# A minibinder for a DUF7344 domain-containing protein

The target is the DUF7344 domain-containing protein from Halobacteria.

Target sequence: MTETTGAVTDAFTALTDPVRRYVLYYLTNQEAPVSFDSLTTQAAAWDTDSEPDAVDDETLAEVRTALYHVHLPKLADLGVITYEANPGEIALTDDTDSLDPFLEPARQADLGTGTPTEQV

Starting binder sequence: NNYFYSEEERLYELKEAKKELEDILEFLEFLRKVVSSKGPSEEAKEIKKQIESFIELVKKSIKIVEEEINN

Predicted starting complex, target first:
Amino acid sequence: MTETTGAVTDAFTALTDPVRRYVLYYLTNQEAPVSFDSLTTQAAAWDTDSEPDAVDDETLAEVRTALYHVHLPKLADLGVITYEANPGEIALTDDTDSLDPFLEPARQADLGTGTPTEQV
Amino acid sequence: NNYFYSEEERLYELKEAKKELEDILEFLEFLRKVVSSKGPSEEAKEIKKQIESFIELVKKSIKIVEEEINN
């Protein structure tokens, strides 16, 4: 049923949810595996347009639950990340290079920075 | 009775597929707007062309799934 759209849907399914995009933005800025806790905090901060230390505990718990049960498993199933629940490290796979052209413009729009050009 | 279990499973899967395709379409439409606001670099034109091609593919897929739901 999904074979005609499988490659396209797999490639973009990773990008359809804002929280999954935040995961990828964070991981592409890191050169090493990241901890689940640091990822959760930054994703929650972006989702609420807050600084990491200003995110309340209820938001952290909601984002943590969504990452643990939904978003990280989906990204791993799509082959975009490796996800080891123990010791709780997350990293990009080699298969993410094809997403980079779409991630860059999405990052600008999602993170609310507009166009950070130097011509001002 | 057994028909109802099979039909419910079929509809559930089709509706989940449609929702996923609609989410992809929404993301692609968002991305098209973002890329269209950039200058006319060679890379931006190629990315926009790819995005528009994916949008058409996803719209076609949604139509197919909708027809299967309504069948």

Every structure and every outcome below is computed by a structure prediction model, and none has been tested at the bench.

1. Is the predicted binding of the binder to the target lower or higher after E20D+L31Y+Q50Y? Lower, and by a large margin, so the starting design remains the running best. Look first at L31, in the binder's first helix. It rests against the target's F102, P105 and A106, a greasy patch that suits a leucine. Q50, in the second helix, only grazes F102, and E20 has no steady contact. In the mutant the model finds no placement it can trust, so we cannot read new contacts for any of the three. We may infer that the bulkier, more polar ring of Y31 fits poorly where a leucine sat, but the substitutions came together and none can be blamed alone.

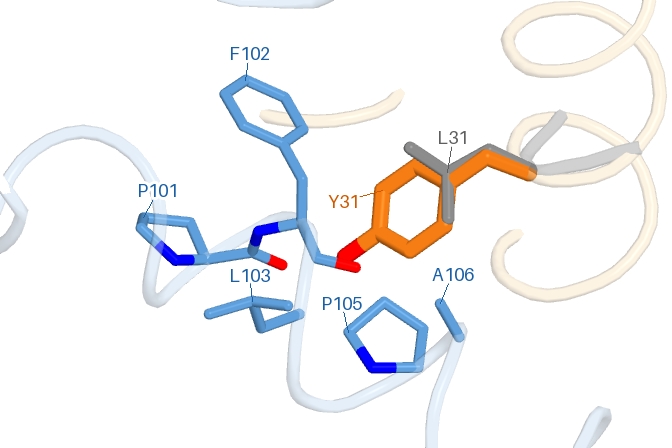
Close-up of L31Y, with the variant laid onto the earlier design's pose: old side chain gray, new one orange, and the target's P101, F102, L103, P105 and A106 in blue. Throughout, dashed lines are the polar contacts of just the one model drawn; the discussion ignores those that don't recur across predictions.

2. If we make I47P+F54V, do we lose predicted affinity? Yes, affinity is expected to fall, plainly though not drastically, and the running best stays as it was. Both residues are in the binder's second helix. I47 leans on the target's P101, while F54 reaches V8, F12 and F102, so its ring serves two parts of the target at once. In the mutant neither new side chain has a reliable position. A likely reason is that proline disturbs a helix when placed within it. Valine is also much smaller than phenylalanine, and the pair cannot tell us which change matters more.

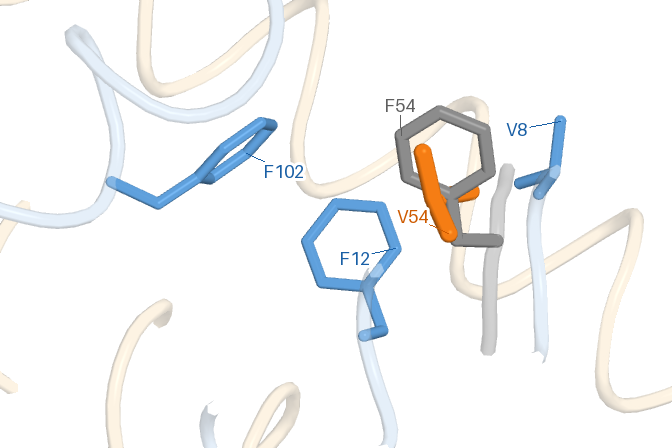
Close-up of F54V with the target's V8, F12 and F102.

3. Would the F27Q+V34F+I47V mutant outcompete the running best for the target? No, plausibly it would lose, and the predicted gap is large. We keep the starting design. F27, in the first helix, is in the thick of things: it touches the target's F12, L15, R21 and A106. V34, further along that helix, sits against P105 and A109, and I47 against P101. Once all three change, the model commits to no pose. Glutamine is polar and has no aromatic ring, so it is a poor stand-in for F27 among such nonpolar neighbors. That is an inference, and the other two substitutions may contribute.

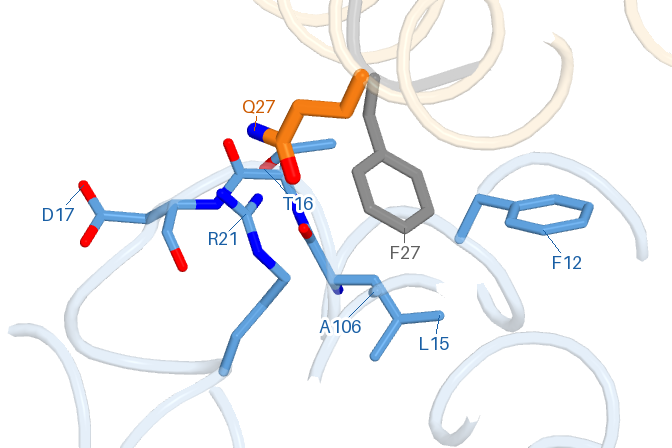
Close-up of F27Q, with the variant laid onto the earlier design's pose, and the target's F12, L15, T16, D17, R21 and A106.

4. Gain, loss or no change in predicted binding from F27W+I51R+E68N? Loss, and a large one; the running best is still the design we started with. F27 again gives up its place beside the target's F12, L15, R21 and A106, this time to a larger aromatic. I51, in the second helix, normally lies against F102. E68 has no steady contact with the target at all. No trustworthy pose emerges for the mutant. The simplest inference concerns I51R, which puts a positive charge where an oily side chain met an aromatic one. Still, W27 arrives at the same time, so the cost cannot be divided between them.

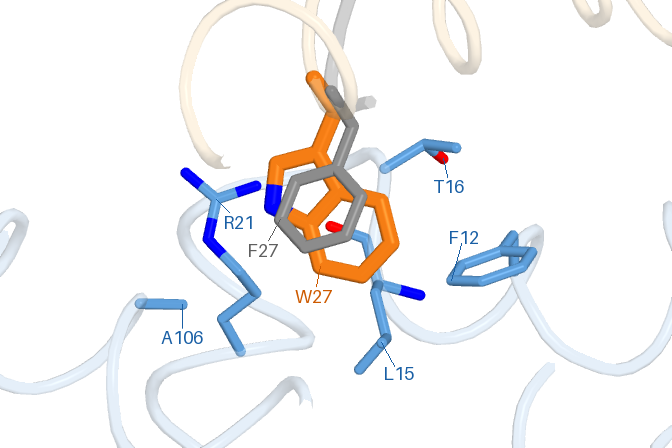
Close-up of F27W, with the variant laid onto the earlier design's pose, and the target's F12, L15, T16, R21 and A106.

5. Is the F30W+F54Y mutant a stronger binder? Yes, it is predicted to be much stronger, and both substitutions are carried forward into a new running best. F30, in the first helix, sits against the target's A106 and A109. W30 keeps both and adds R21. In the second helix, Y54 holds the same three partners as F54 did: V8, F12 and F102. Nearby, F27 loses its contact with A106. The larger aromatic surface of W30 may well help, since it reaches one more target residue, but Y54 changes too and neither has been tried alone.

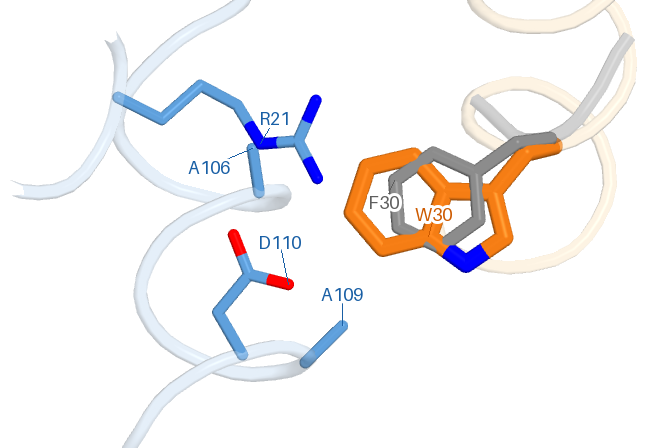
Close-up of F30W with the target's R21, A106, A109 and D110.

6. Is predicted binding lower or higher after V35M+I51F? Lower, by a wide margin, so W30 and Y54 stay in a running best that is otherwise untouched. Now, what do the contacts say? Surprisingly little. V35, in the first helix, touches the target's P105, and M35 does the same. I51, in the second, touches F102, and so does F51. Both new side chains are nonpolar, like the old ones, so lost greasiness is no explanation. The contacts simply do not account for the size of this fall. One might suspect that the added bulk is hard to accommodate, but that remains a guess.

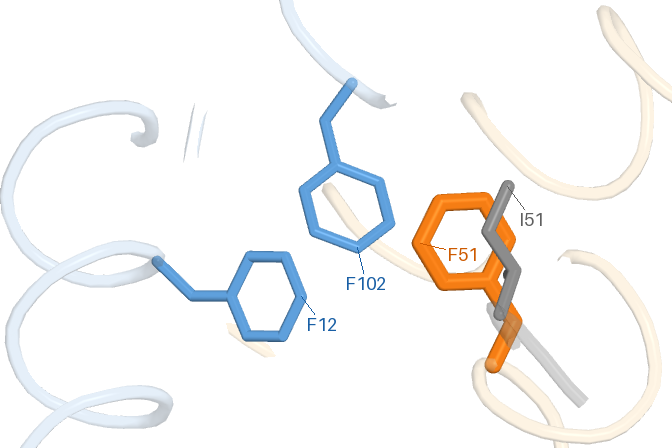
Close-up of I51F with the target's F12 and F102.

7. If we make I24V+V58I+S61E, do we lose predicted affinity? No, we gain it, and all three substitutions join the running best. In the first helix, I24 touches the target's T9, F12 and T16; V24 keeps F12 and T16 but exchanges T9 for T13. In the second helix, V58 has no steady contact, while I58 just reaches T9. S61 skims T5, and E61 settles against it more firmly. Elsewhere, the binder's E20 forms a salt bridge with the target's K74. A modest inference is that glutamate, being longer than serine, can reach T5 better. How much each substitution contributes is unknown.

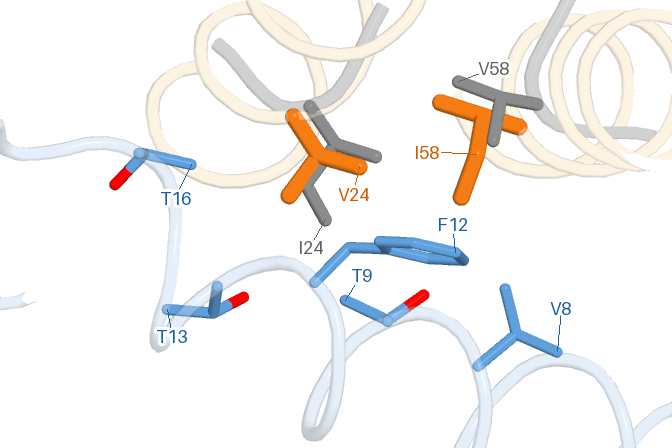
Close-up of I24V and V58I with the target's V8, T9, F12, T13 and T16.

8. Would the V34I+N70A mutant outcompete the running best? Plausibly not; the two look evenly matched in the prediction, and the running best is kept. V34, in the first helix, lies against the target's P105 and A109, and I34 touches exactly the same pair. N70, near the end of the second helix, has no steady contact with the target before or after it becomes alanine. Valine and isoleucine are both branched, nonpolar side chains differing by one carbon, so it is reasonable that this surface accepts either.

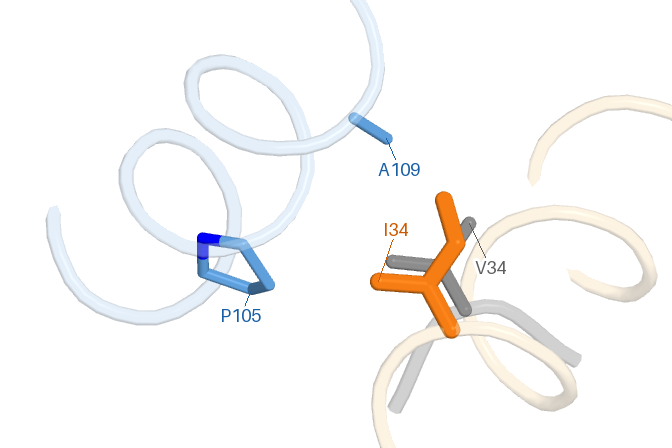
Close-up of V34I with the target's P105 and A109.

9. Gain, loss or no change in predicted binding from W30S+E61Q? Loss, and a large one, so the running best keeps W30 and E61. W30 touches the target's R21, A106 and A109; S30 has no steady contact with any of them. In the second helix, E61 rests against T5, while Q61 only skims it. F27 does pick up A106, but that is evidently not enough in the model's view. The likely reason is size: serine is far too small to cover the surface a tryptophan covers. The weaker contact at position 61 may add to the damage.

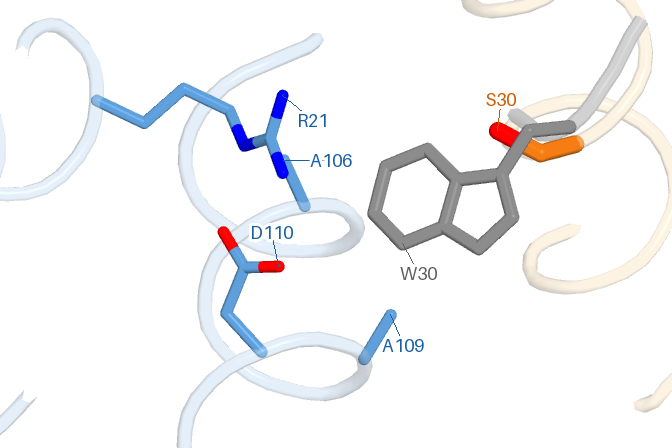
Close-up of W30S with the target's R21, A106, A109 and D110.

10. Is the L31Y+K38N+Q50L mutant a stronger binder? No, it is predicted to be a much weaker one, and the running best is unchanged. This time the model does show us Y31. It keeps all of L31's partners, the target's F102, P105 and A106, and even adds a hydrogen bond to the backbone of F102. K38, also in the first helix, hydrogen-bonds to Q108; N38 merely skims Q108 and P105. In the second helix, L50 touches F102 just as Q50 did. The shorter N38 loses a polar contact, which may hurt, but that seems a small cause for so large a drop. Counting contacts does not settle the matter.

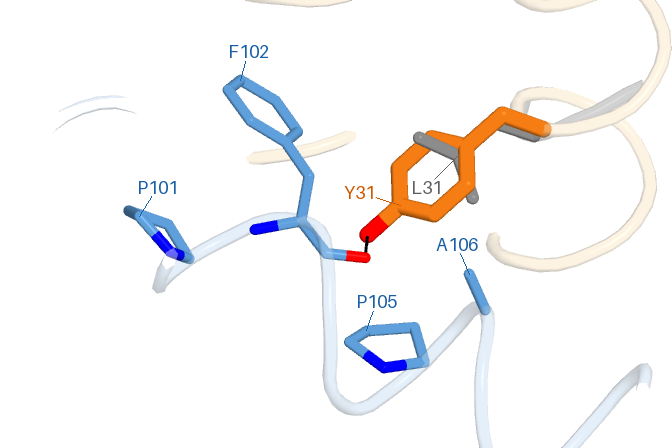
Close-up of L31Y with the target's P101, F102, P105 and A106.

11. Is predicted binding lower or higher after W30F+K38V? Lower, a plain drop, and W30 and K38 both stay in the running best. F30 still touches the target's A106 and A109 but no longer reaches R21. V38 has no steady contact, where K38 had a hydrogen bond to Q108. F27 gains A106, and Q50, though unaltered, loses F102. We can infer that the smaller aromatic ring covers less of the target than tryptophan does. Valine, for its part, is short and cannot hydrogen-bond through its side chain, so both substitutions remain suspects.

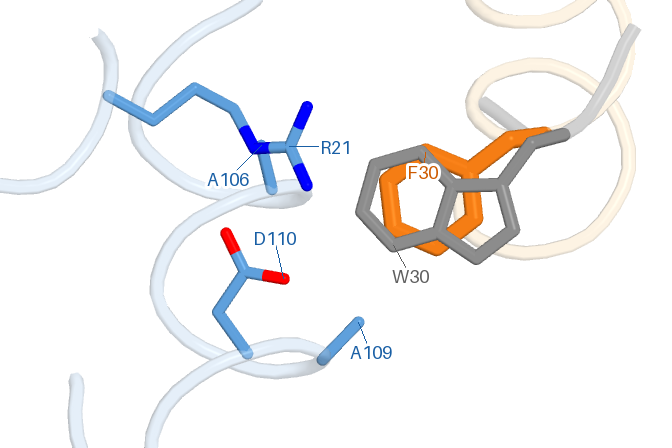
Close-up of W30F with the target's R21, A106, A109 and D110.

12. If we make L31F+K38E+K60R, do we lose predicted affinity? Yes, affinity is expected to fall steeply, and the running best stands. F31 touches the same target residues as L31: F102, P105 and A106. E38 only brushes Q108, where K38 made a hydrogen bond. Position 60, in the second helix, has no steady contact either way. But look at the neighbors: V35 loses P105 and Q50 loses F102. Perhaps the bulkier ring at position 31 unsettles the packing around it, although the charge reversal at position 38 happens in the same mutant.

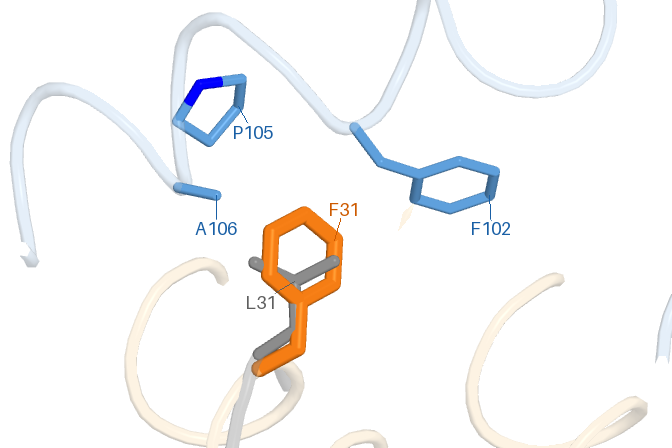
Close-up of L31F with the target's F102, P105 and A106.

13. Would the L21I+F27L+I51K mutant outcompete the running best? No, plausibly it would lose by a large margin, so nothing is carried forward. L21, early in the first helix, touches the target's T9. F27 now touches F12, L15, T16 and R21, and I51 touches F102. The model offers no dependable pose for the mutant, so the new contacts are unknown. Leucine at 27 is nonpolar but lacks an aromatic ring, and lysine at 51 brings a charge to a greasy spot. Either could plausibly be costly, and this mutant does not separate them.

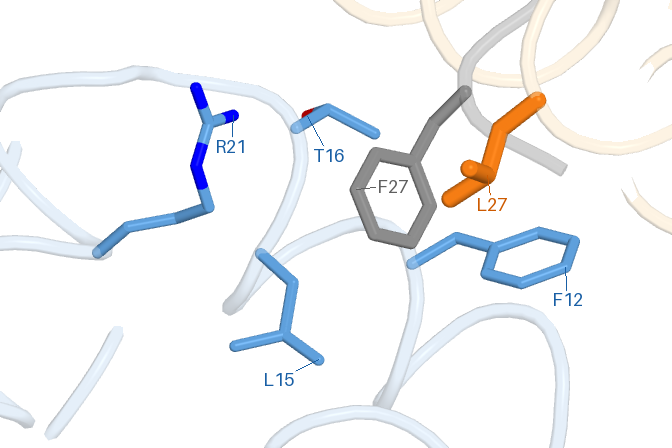
Close-up of F27L with the target's F12, L15, T16 and R21.

14. Gain, loss or no change in predicted binding from A17Y+L57M? Gain, a plain one, and both substitutions enter the running best. A17, in the first helix, has no steady contact with the target; Y17 lightly touches T5 and T9. In the second helix, L57 only grazes T5, whereas M57 sits firmly against T5 and V8. E20, itself unaltered, now rests against T9. Methionine's long, flexible, nonpolar side chain may explain the better reach at position 57, though Y17 could share the credit.

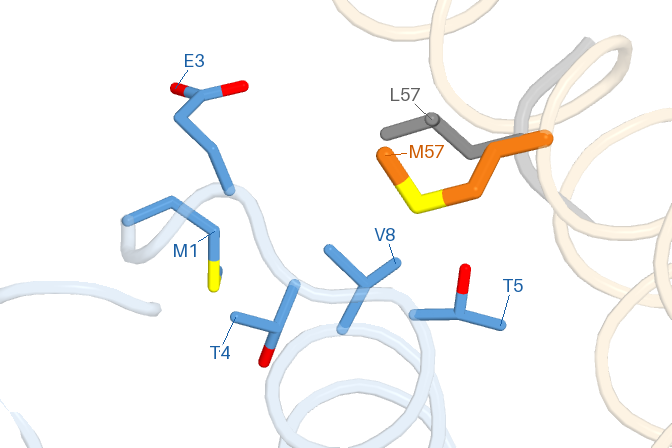
Close-up of L57M with the target's M1, E3, T4, T5 and V8.

15. Is the S36D+K38M+Q50I mutant a stronger binder? No, it is predicted to bind about as well, and the running best is kept. Position 36, in the first helix, has no steady contact before or after. K38 now lies against the target's P105, and M38 does the same. In the second helix, I50 touches F102 just as Q50 does. Methionine is long and nonpolar, so it can plausibly replace the part of lysine that lies along a proline.

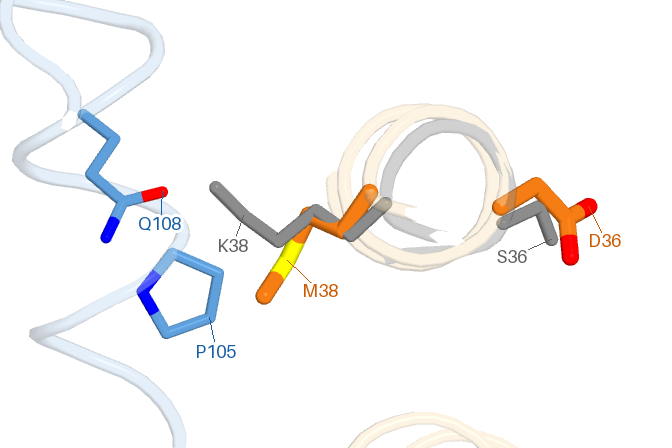
Close-up of K38M and S36D with the target's P105 and Q108.

16. Is predicted binding lower or higher after E20R+I47V? Neither; it is essentially the same, and the running best remains. E20, in the first helix, touches the target's T9 and T13 and hydrogen-bonds to T13, but it also sits near D10, which carries the same negative charge. R20 only grazes T9 and T13. In the second helix, V47 keeps F102 but gives up P101. Perhaps removing the like charge beside D10 offsets the lost contacts, though the even result does not prove it.

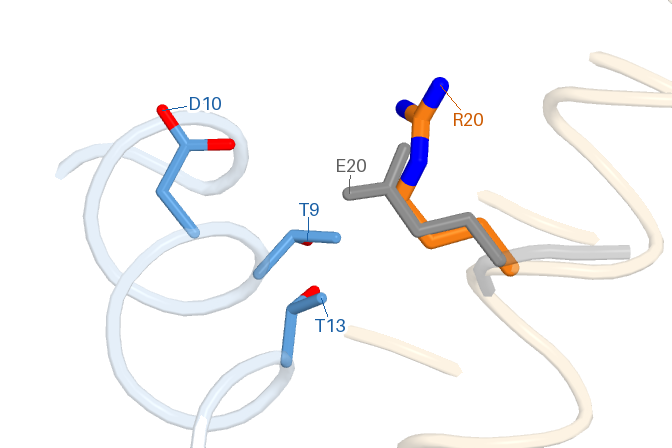
Close-up of E20R with the target's T9, D10 and T13.

17. If we make E20D+I47L+I58F, do we lose predicted affinity? Yes, affinity is expected to fall, plainly, and the running best is unchanged. D20 only brushes the target's T13 and K74, while L47 keeps both P101 and F102. F58 makes more contacts than I58 did, sitting against V8, T9 and F12. Yet M57 and E61 both lose T5. A fair inference is that the large ring at 58 gains its contacts at its neighbors' expense, with the shorter D20 as a possible second cause.

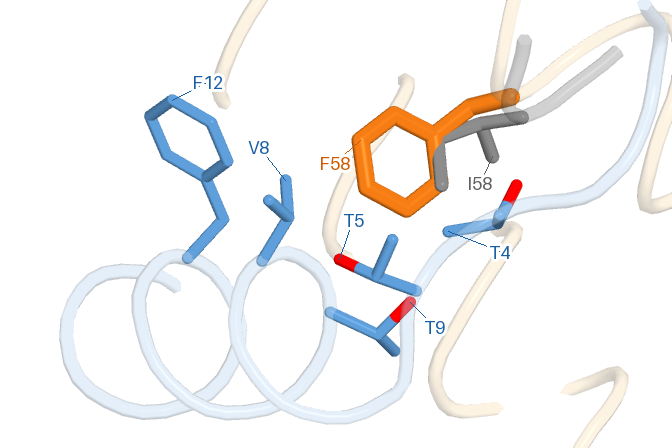
Close-up of I58F with the target's T4, T5, V8, T9 and F12.

The overall best is therefore the mutant that adds A17Y+L57M to the earlier gains. It differs from the starting design by A17Y+I24V+F30W+F54Y+L57M+V58I+S61E, and it is predicted to bind far better.

Final binder sequence: NNYFYSEEERLYELKEYKKELEDVLEFLEWLRKVVSSKGPSEEAKEIKKQIESYIEMIKKEIKIVEEEINN

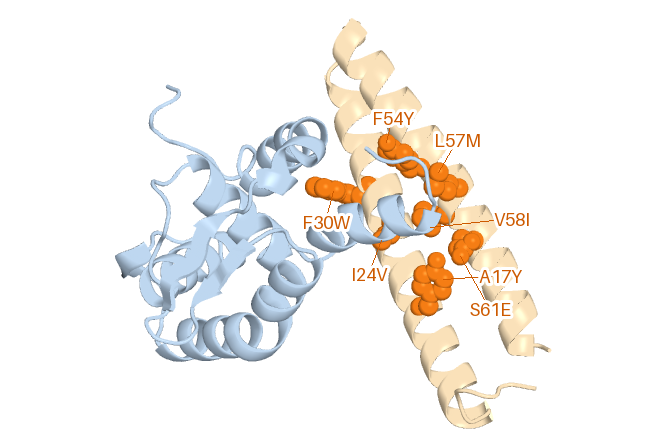
The whole final complex, target pale blue and binder pale orange, with the side chains that differ from the start shown as orange spheres.

So what does this target want from a binder? The predictions favor two helices presenting a mostly nonpolar face. On the first, V24, F27, L28, W30, L31, V34 and V35 carry most of the contact; on the second, I47, I51, Y54 and M57 do.

At position 27 they favor phenylalanine: glutamine, tryptophan and leucine all appear in mutants that fall far behind, though always with other changes. At position 30 they favor a large aromatic, best as tryptophan, with phenylalanine and serine both in losing company. Position 31 seems to want leucine, since every mutant with a ring there drops sharply, even when its contacts survive. Position 34 accepts valine or isoleucine.

On the second helix, keep isoleucine at 51; arginine, lysine and phenylalanine all accompany large losses. An aromatic suits position 54, and methionine is a good choice at 57. Position 47 tolerates valine in one mutant, but proline is best avoided. At 58, isoleucine looks safer than phenylalanine.

The polar positions are more forgiving, but not free. Position 38 wants length, as lysine or methionine; asparagine, valine and glutamate appear only in losing mutants. Glutamate at 61 is favored for its contact with the target's T5. Position 20 accepts glutamate or arginine, while aspartate appears only in mutants that lose.

Most of these lessons come from substitutions made together, so treat them as leanings. The broad advice is firmer: match the target's greasy patches with well-fitted nonpolar side chains, keep charges out of them, and do not assume that a bigger side chain, or an extra contact, means a better binder.